User: The target is the ParB-like nuclease domain protein from Planctomycetia: MTQRIDRTTQRVGDRYHVWHTPRLWEQTKDYPVVEVEIASLKHLDVVCWFRDSHPATLRNVAAHFVRMQEADERIPILLDPNGQIFDGAHRVAEAMAAGKTTIRAVQLRRVPPPDEVVDSID

The starting nanobody, numbered sequentially along its chain, is: QVQLVESGGGLVQAGGSLRLSCAASGFNISDYGMHWYRQAPGKEREWVAAISLDGIYAHYADSVKGRFTISRDNAKNTVYLQMNSLKPEDTAVYYCNVLVSIDDDVFQDYWGQGTQVTVSA

Modelled complex:
């Protein structure tokens, strides 16, 4: 069975910063796991995942749905220092679809240097 | 330029009510979820309430459920927080907040200046 390398990305200027999530979890292994209100997550109401190079076609929507179904609920999401999603958007989406109002999270105390900086994530 | 201006704060006795307003300019609130936060002196800012862009879903922190109601009037580009049964622990500066999309995968977080709410015993 082939495992995908877990990673999370953020756009910074015209480029993307990439973190490998196993490294993030090692750095936060002793941090407390807390319950957060899903509704406090501002990214619920802004466009994510989709853009001109990755539009919301049936194929692309279905791929994201598969990632939601494959999400492991036992793994907390990661929040940035401001309490917003750093990693785990598909876990949040699945929790919302399941009617949950809270989700387990670990909050970063600072944003670490990225593992990679790339021009595109498609 | 995006601006959020809170108003309606003041001094009120415990058990009283206040209605906060957040007038938005520089963007259409109909495109975004809107949030209220509060911050008491010496404490971290805490989330209070959120309302979805279409107004169908409203959510609240446990400490205010049943007492506070968030609402929106998209025609006036304004968000409200009706605060009933106020308690001294509700004393804080209340902030309106929105996350706005400014480009693909680029977002900007905007805050108002805040409005003081003081609840006396």
């Amino acid at each position: 069975m082939t495992q995908r390398i877990d990673r999370t990305t953020q756009r910074v200027g015209d480029r993307y910063h990439v973190w490998h999530t196993p490294r993030l979890w090692e750095q936060t292994k002793d941090y407390p796991v807390v319950e957060v209100e899903i509704a406090s997550l501002k990214h619920l109401d802004v466009v994510c995942w989709f853009r001109d190079s990755h539009p919301a076609t049936l194929r692309n929507v279905a791929a994201h749905f598969v990632r939601m179904q494959e999400a492991d609920e036992r793994i907390p999401i990661l929040l940035d220092p401001n309490g917003q999603i750093f990693d785990g958007a598909h876990r949040v989406a699945e929790a919302m679809a399941a009617g949950k109002t809270t989700i387990r999270a670990v909050q970063l105390r600072r944003v670490p240097p990225p593992d990679e900086v790339v021009d595109s994530i498609d | 330029q995006v601006q959020l201006v809170e108003s309606g704060g003041g001094l009120v006795q415990a058990g009283g009510s206040l209605r906060l307003s957040c007038a938005a300019s520089g963007f259409n609130i109909s495109d975004y979820g809107m949030h209220w936060y509060r911050q008491a002196p010496g404490k971290e800012r805490e989330w209070v309430a959120a309302i979805s862009l279409d107004g169908i879903y409203a959510h609240y922190a446990d400490s205010v459920k049943g007492r506070f109601t968030i609402s929106r009037d998209n025609a006036k580009n304004t968000v409200y927080l009706q605060m009933n049964s106020l308690k001294p622990e509700d004393t804080a500066v209340y902030y309106c907040n929105v996350l706005v999309s400014i480009d693909d995968d680029v977002f900007q977080d905007y805050w108002g200046q805040g409005t003081q709410v003081t609840v006396s015993a």

Model: Every structure and binding effect discussed here is computed, not measured.

User: The binder's Asp105, in CDR3, forms a salt bridge with target Arg51, hydrogen-bonds to Tyr16 and touches Arg11. Is Asp105Met an upgrade?

Model: Yes, a predicted upgrade, and it becomes the incumbent. Met105 lies against Arg51 without either polar bond. The contacts don't explain the gain, though removing a charge beside the binder's Asp103 and Asp104 may make this loop easier to bury.

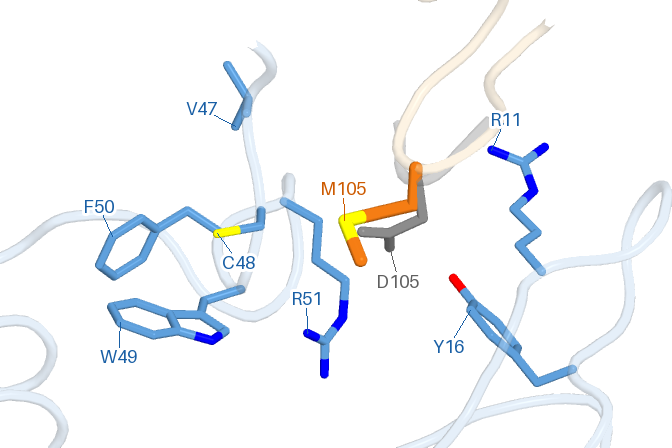
Asp105Met near target Arg11, Tyr16 and Arg51, with the old side chain gray, the new one orange and target residues blue. The close-ups each come from a single predicted structure, whose polar contacts are dashed; some don't hold up in repeat predictions, and the text doesn't count them.

User: His35 in CDR1 touches target Ser40 and Lys42, and Asn97 in CDR3 hydrogen-bonds to that lysine. How does His35Leu with Asn97Val compare with the incumbent in affinity?

Model: It is predicted to fall far short, with no reliable binding pose. Two hydrophobic replacements probably leave the lysine's charged tip short of polar partners, but their effects can't be separated.

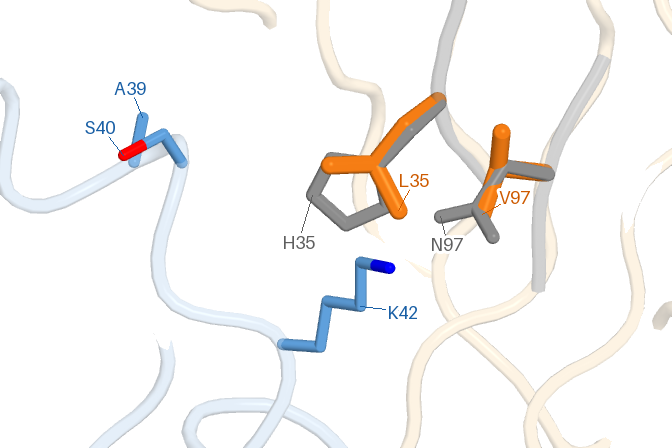
His35Leu and Asn97Val, overlaid on the earlier pose, near target Ser40 and Lys42.

User: In CDR3, Leu99 rests against target Lys42, His43 and Val46. Asp104 makes a backbone hydrogen bond to Arg11 and sits by Arg51 and the like-charged Asp52. Does Leu99Glu with Asp104Ser improve recognition?

Model: No, predicted recognition worsens sharply, and the placement becomes uncertain. Burying glutamate against Val46 could be costly, although the serine may also contribute.

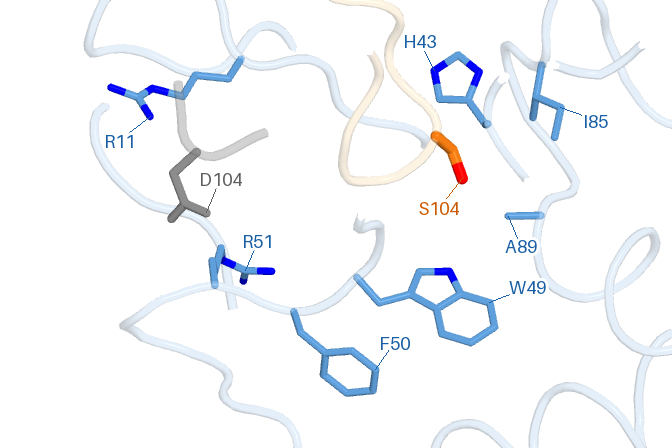
Asp104Ser, overlaid on the earlier pose, near target Arg11 and Arg51.

User: I'm worried Leu99Phe alone, at that same Lys42, His43 and Val46 patch, might wreck binding. Should I be?

Model: Yes, binding is predicted to be much worse, and no trustworthy pose emerges. Hydrophobicity alone seems insufficient here: a rigid ring probably fits the space less well than leucine.

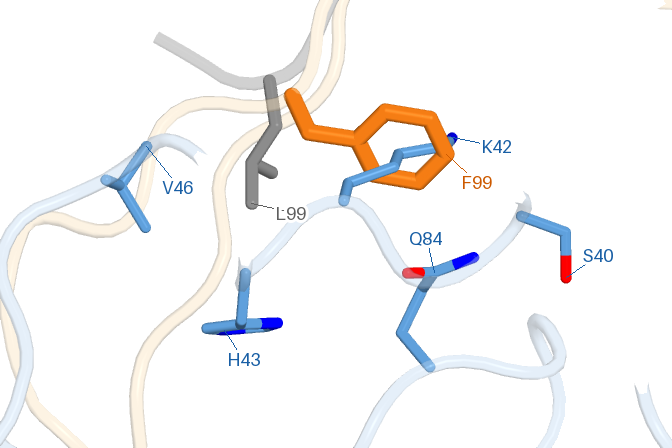
Leu99Phe, overlaid on the earlier pose, near target Lys42, His43 and Val46.

User: Gly33 in CDR1 only grazes target Asp45, while Leu53 in CDR2 leans on it. Should Gly33Ser with Leu53Asn go into affinity maturation?

Model: No, the pair is predicted to undermine binding severely, leaving no dependable pose. Serine may crowd a spot that suits glycine, or asparagine may lose useful nonpolar contact.

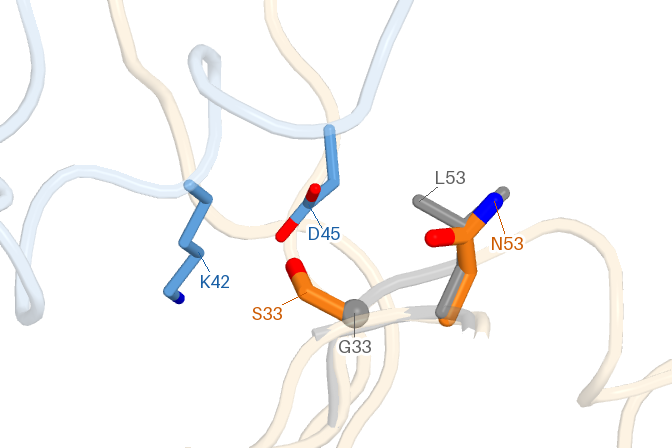
Gly33Ser and Leu53Asn, overlaid on the earlier pose, near target Lys42 and Asp45.

User: Neither Ala58 in CDR2 nor Ser101 in CDR3 has a steady target contact. Is Ala58Pro with Ser101Gln an upgrade?

Model: Yes, a computed upgrade, and both mutations join the incumbent. Gln101 touches target Val47 and hydrogen-bonds to its backbone, plausibly because it reaches farther than serine. Pro58 makes no lasting contact but might stiffen its loop, so neither gets sole credit.

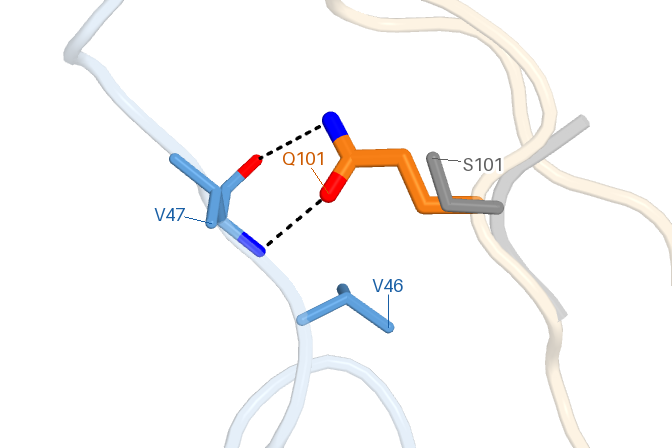
Ser101Gln beside target Val46 and Val47.

User: Leu53 still lies against target Asp45. How does Leu53Ile compare with the incumbent in affinity?

Model: The prediction matches it closely, so leucine stays. Ile53 keeps the contact and shows a backbone hydrogen bond to Asp45. That bond needs no particular side chain, and the two isomers probably offer similar surfaces.

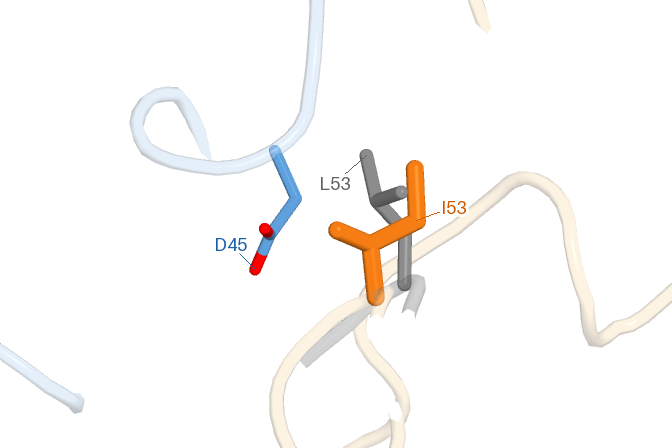
Leu53Ile beside target Asp45.

User: Asn97 hydrogen-bonds to target Lys42, and Leu99 touches Lys42, His43 and Val46. Does Asn97Gln with Leu99Ile improve recognition?

Model: No, modelled recognition is far worse, and the pose can't be trusted. Both mutations preserve chemistry but alter shape, through a longer amide or an earlier branch, which suggests a tight fit around Lys42. Either could be responsible.

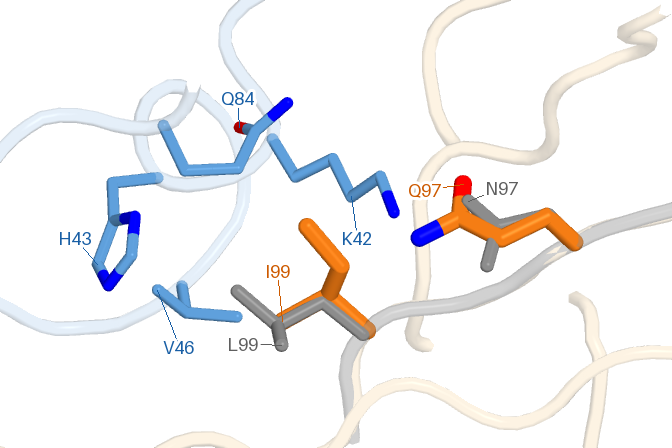
Asn97Gln and Leu99Ile, overlaid on the earlier pose, near target Lys42, His43 and Val46.

User: Leu99 covers that patch, and Gln101 bonds to the backbone of target Val47. Should I worry about Leu99Val with Gln101Phe?

Model: Yes, predicted binding drops steeply, with no convincing arrangement of the complex. Valine may be too short for the patch, and phenylalanine's side chain cannot replace glutamine's hydrogen bond.

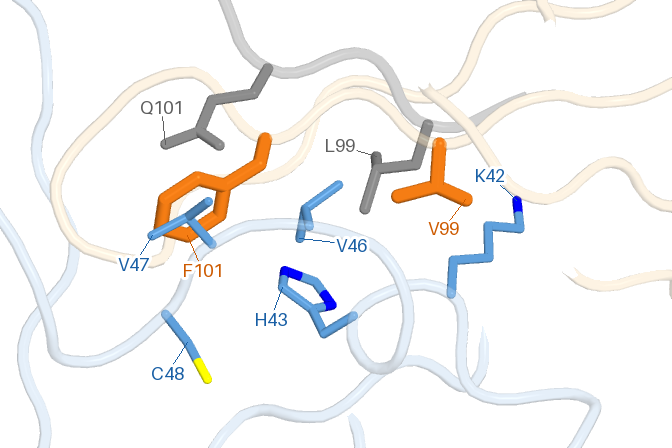
Leu99Val and Gln101Phe, overlaid on the earlier pose, near target Lys42, His43, Val46 and Val47.

User: Phe107 in CDR3 shares target His43 and Val46 with Leu99. Should Leu99Tyr with Phe107Tyr go into affinity maturation?

Model: No, it is expected to weaken binding greatly. Both tyrosines keep the old contacts, and Tyr107 adds a hydrogen bond to Val47's backbone, while the binder's Tyr32 loses Val46. Those contacts hardly explain so large a drop, though a poorly fitting ring at 99 would agree with Leu99Phe.

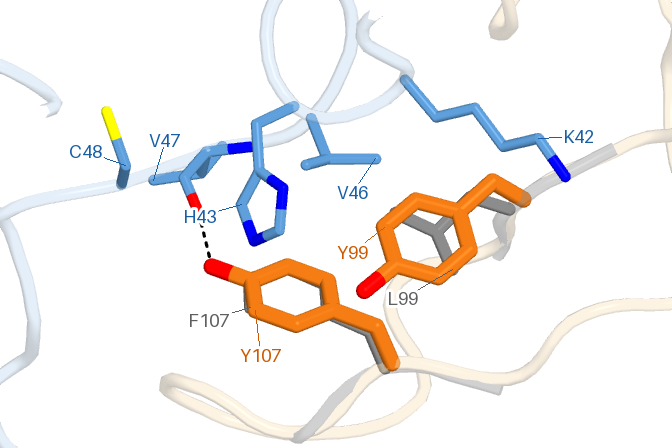
Leu99Tyr and Phe107Tyr near target Lys42, His43, Val46 and Val47.

User: Tyr57 in CDR2 has no consistent target contact. Is Tyr57Phe an upgrade?

Model: No, more of a predicted sidegrade, and tyrosine stays. Phe57 also remains clear of the target, so the hydroxyl presumably contributes little.

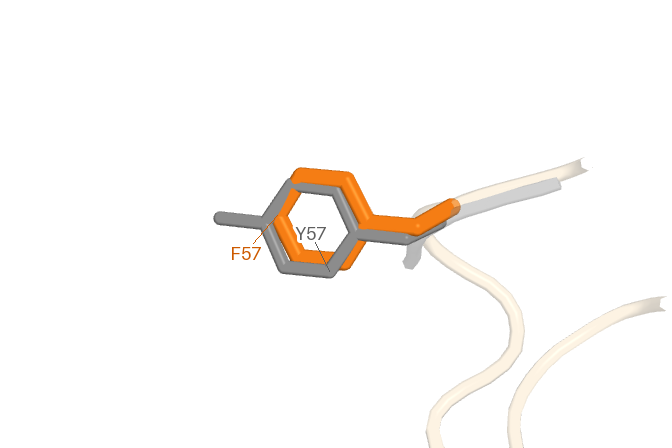
Tyr57Phe, with no target residue close enough to be drawn.

User: Tyr32 in CDR1 touches target Val46, and Val106 in CDR3 touches Arg11. How does Tyr32Ala with Val106Ile compare in affinity?

Model: It outperforms the incumbent in the prediction and replaces it. Ala32 gives up the Val46 contact, while Ile106 stays against Arg11. Isoleucine may cover more of the arginine's nonpolar stem, or removing the ring may let the loops settle; the pairing leaves this open.

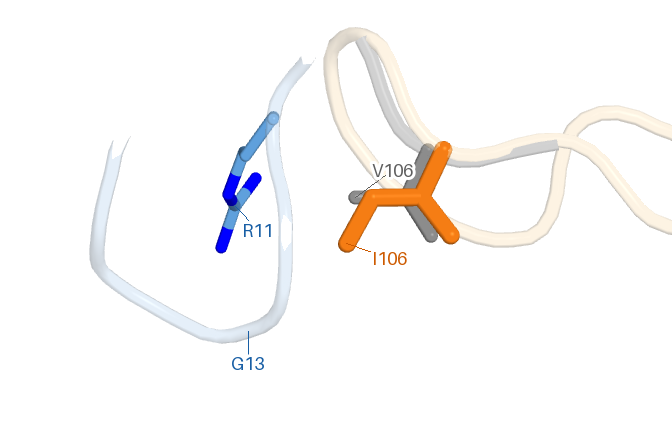
Val106Ile near target Arg11 and Gly13.

User: Phe107 sits against target His43 and Val46. Does Phe107Val improve recognition?

Model: No, predicted recognition worsens, so phenylalanine stays. Val107 keeps Val46 but loses His43. Also gone are the backbone hydrogen bonds from Leu53 to target Asp45 and Asp104 to target Arg11, plus Met105's contact with target Ile121. The ring may therefore brace the wider interface.

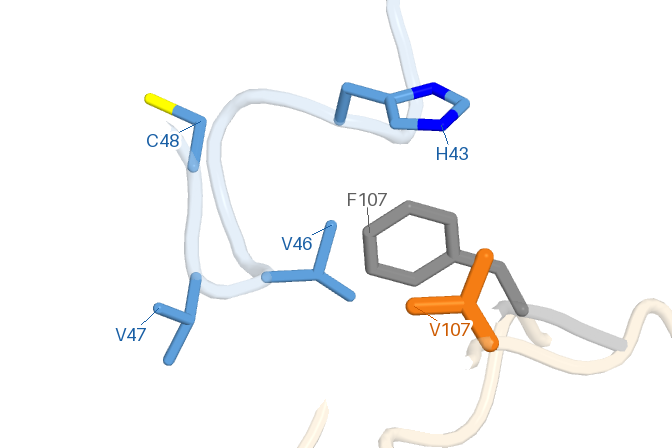
Phe107Val near target His43 and Val46.

User: Ser52 in CDR2 just brushes target Asp45, and Met105 now touches Arg11, Tyr16, Arg51 and Ile121. Might Ser52His with Met105Ser wreck binding?

Model: Binding is predicted to worsen, so both are left out. His52 touches Ala39 and hydrogen-bonds to Asp45, but Leu53 loses its backbone bond there, and Ser105 retains only Arg11. Losing methionine's reach may outweigh the new contacts, though histidine could itself be disruptive.

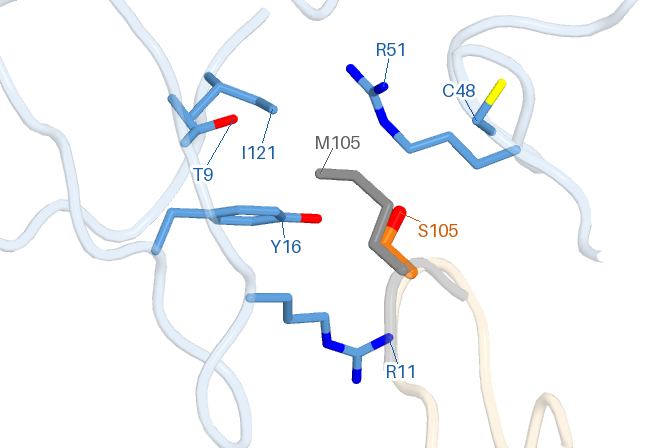
Met105Ser near target Arg11, Tyr16, Arg51 and Ile121.

User: Leu53 touches target Asp45 and bonds to it through the backbone. Should Leu53Val go into affinity maturation?

Model: It's optional; predicted binding is about the same, and leucine stays. Val53 keeps the contact without the hydrogen bond. As with isoleucine, the result suggests that bond matters little and a modest aliphatic side chain suffices.

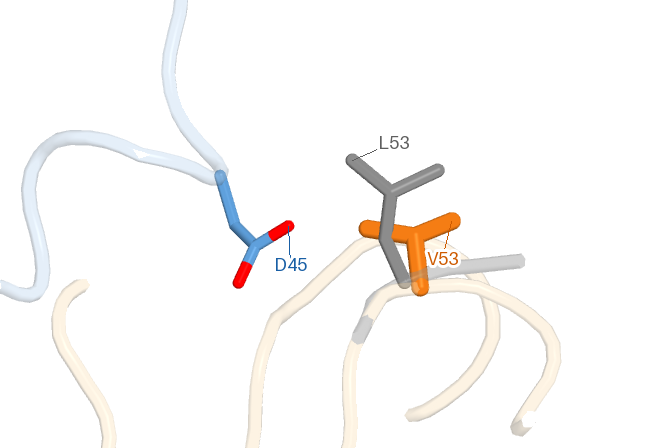
Leu53Val beside target Asp45.

User: Which design is best overall, and what does this target want?

Model: The best carries Tyr32Ala, Ala58Pro, Ser101Gln, Asp105Met and Val106Ile. It has a confidently modelled interface and is predicted to bind far better than the start: QVQLVESGGGLVQAGGSLRLSCAASGFNISDAGMHWYRQAPGKEREWVAAISLDGIYPHYADSVKGRFTISRDNAKNTVYLQMNSLKPEDTAVYYCNVLVQIDDMIFQDYWGQGTQVTVSA

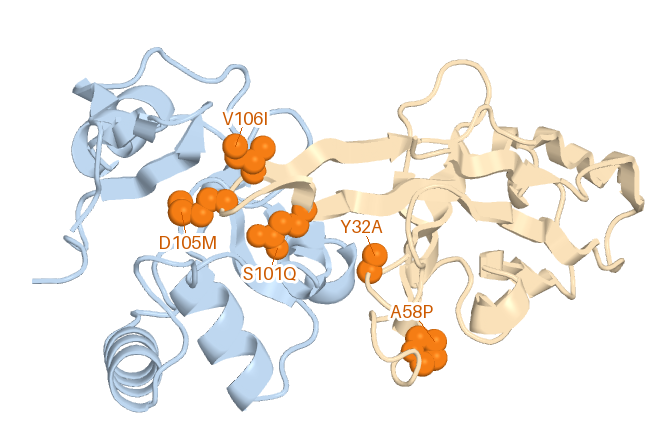
The final complex, target pale blue and binder pale orange, with side chains that differ from the start as orange spheres.

The predictions favor a close fit around the target's helical Lys42 and His43 and the nearby loop at Val46. Binder His35, Tyr37, Asn97 and Asp109 surround the lysine, with Asn97 supplying a hydrogen bond and Asp109 a salt bridge. Leucine at 99 and a phenylalanine ring at 107 suit the adjacent patch, while Trp47 and His59 meet target Ala39.

Farther along, they favor glutamine at 101 reaching target Val47's backbone, and long or branched hydrophobic side chains at 105 and 106 against target Arg11, with Asp103 providing the salt bridge. Support for Gln101 and Ile106 comes only from paired mutations. Position 53 accepts leucine, isoleucine or valine, and 57 either tyrosine or phenylalanine.

They argue against shrinking Phe107, disturbing the polar partners of Lys42 and, above all, replacing Leu99: every design that changes it fares far worse, although only Leu99Phe tests that position alone.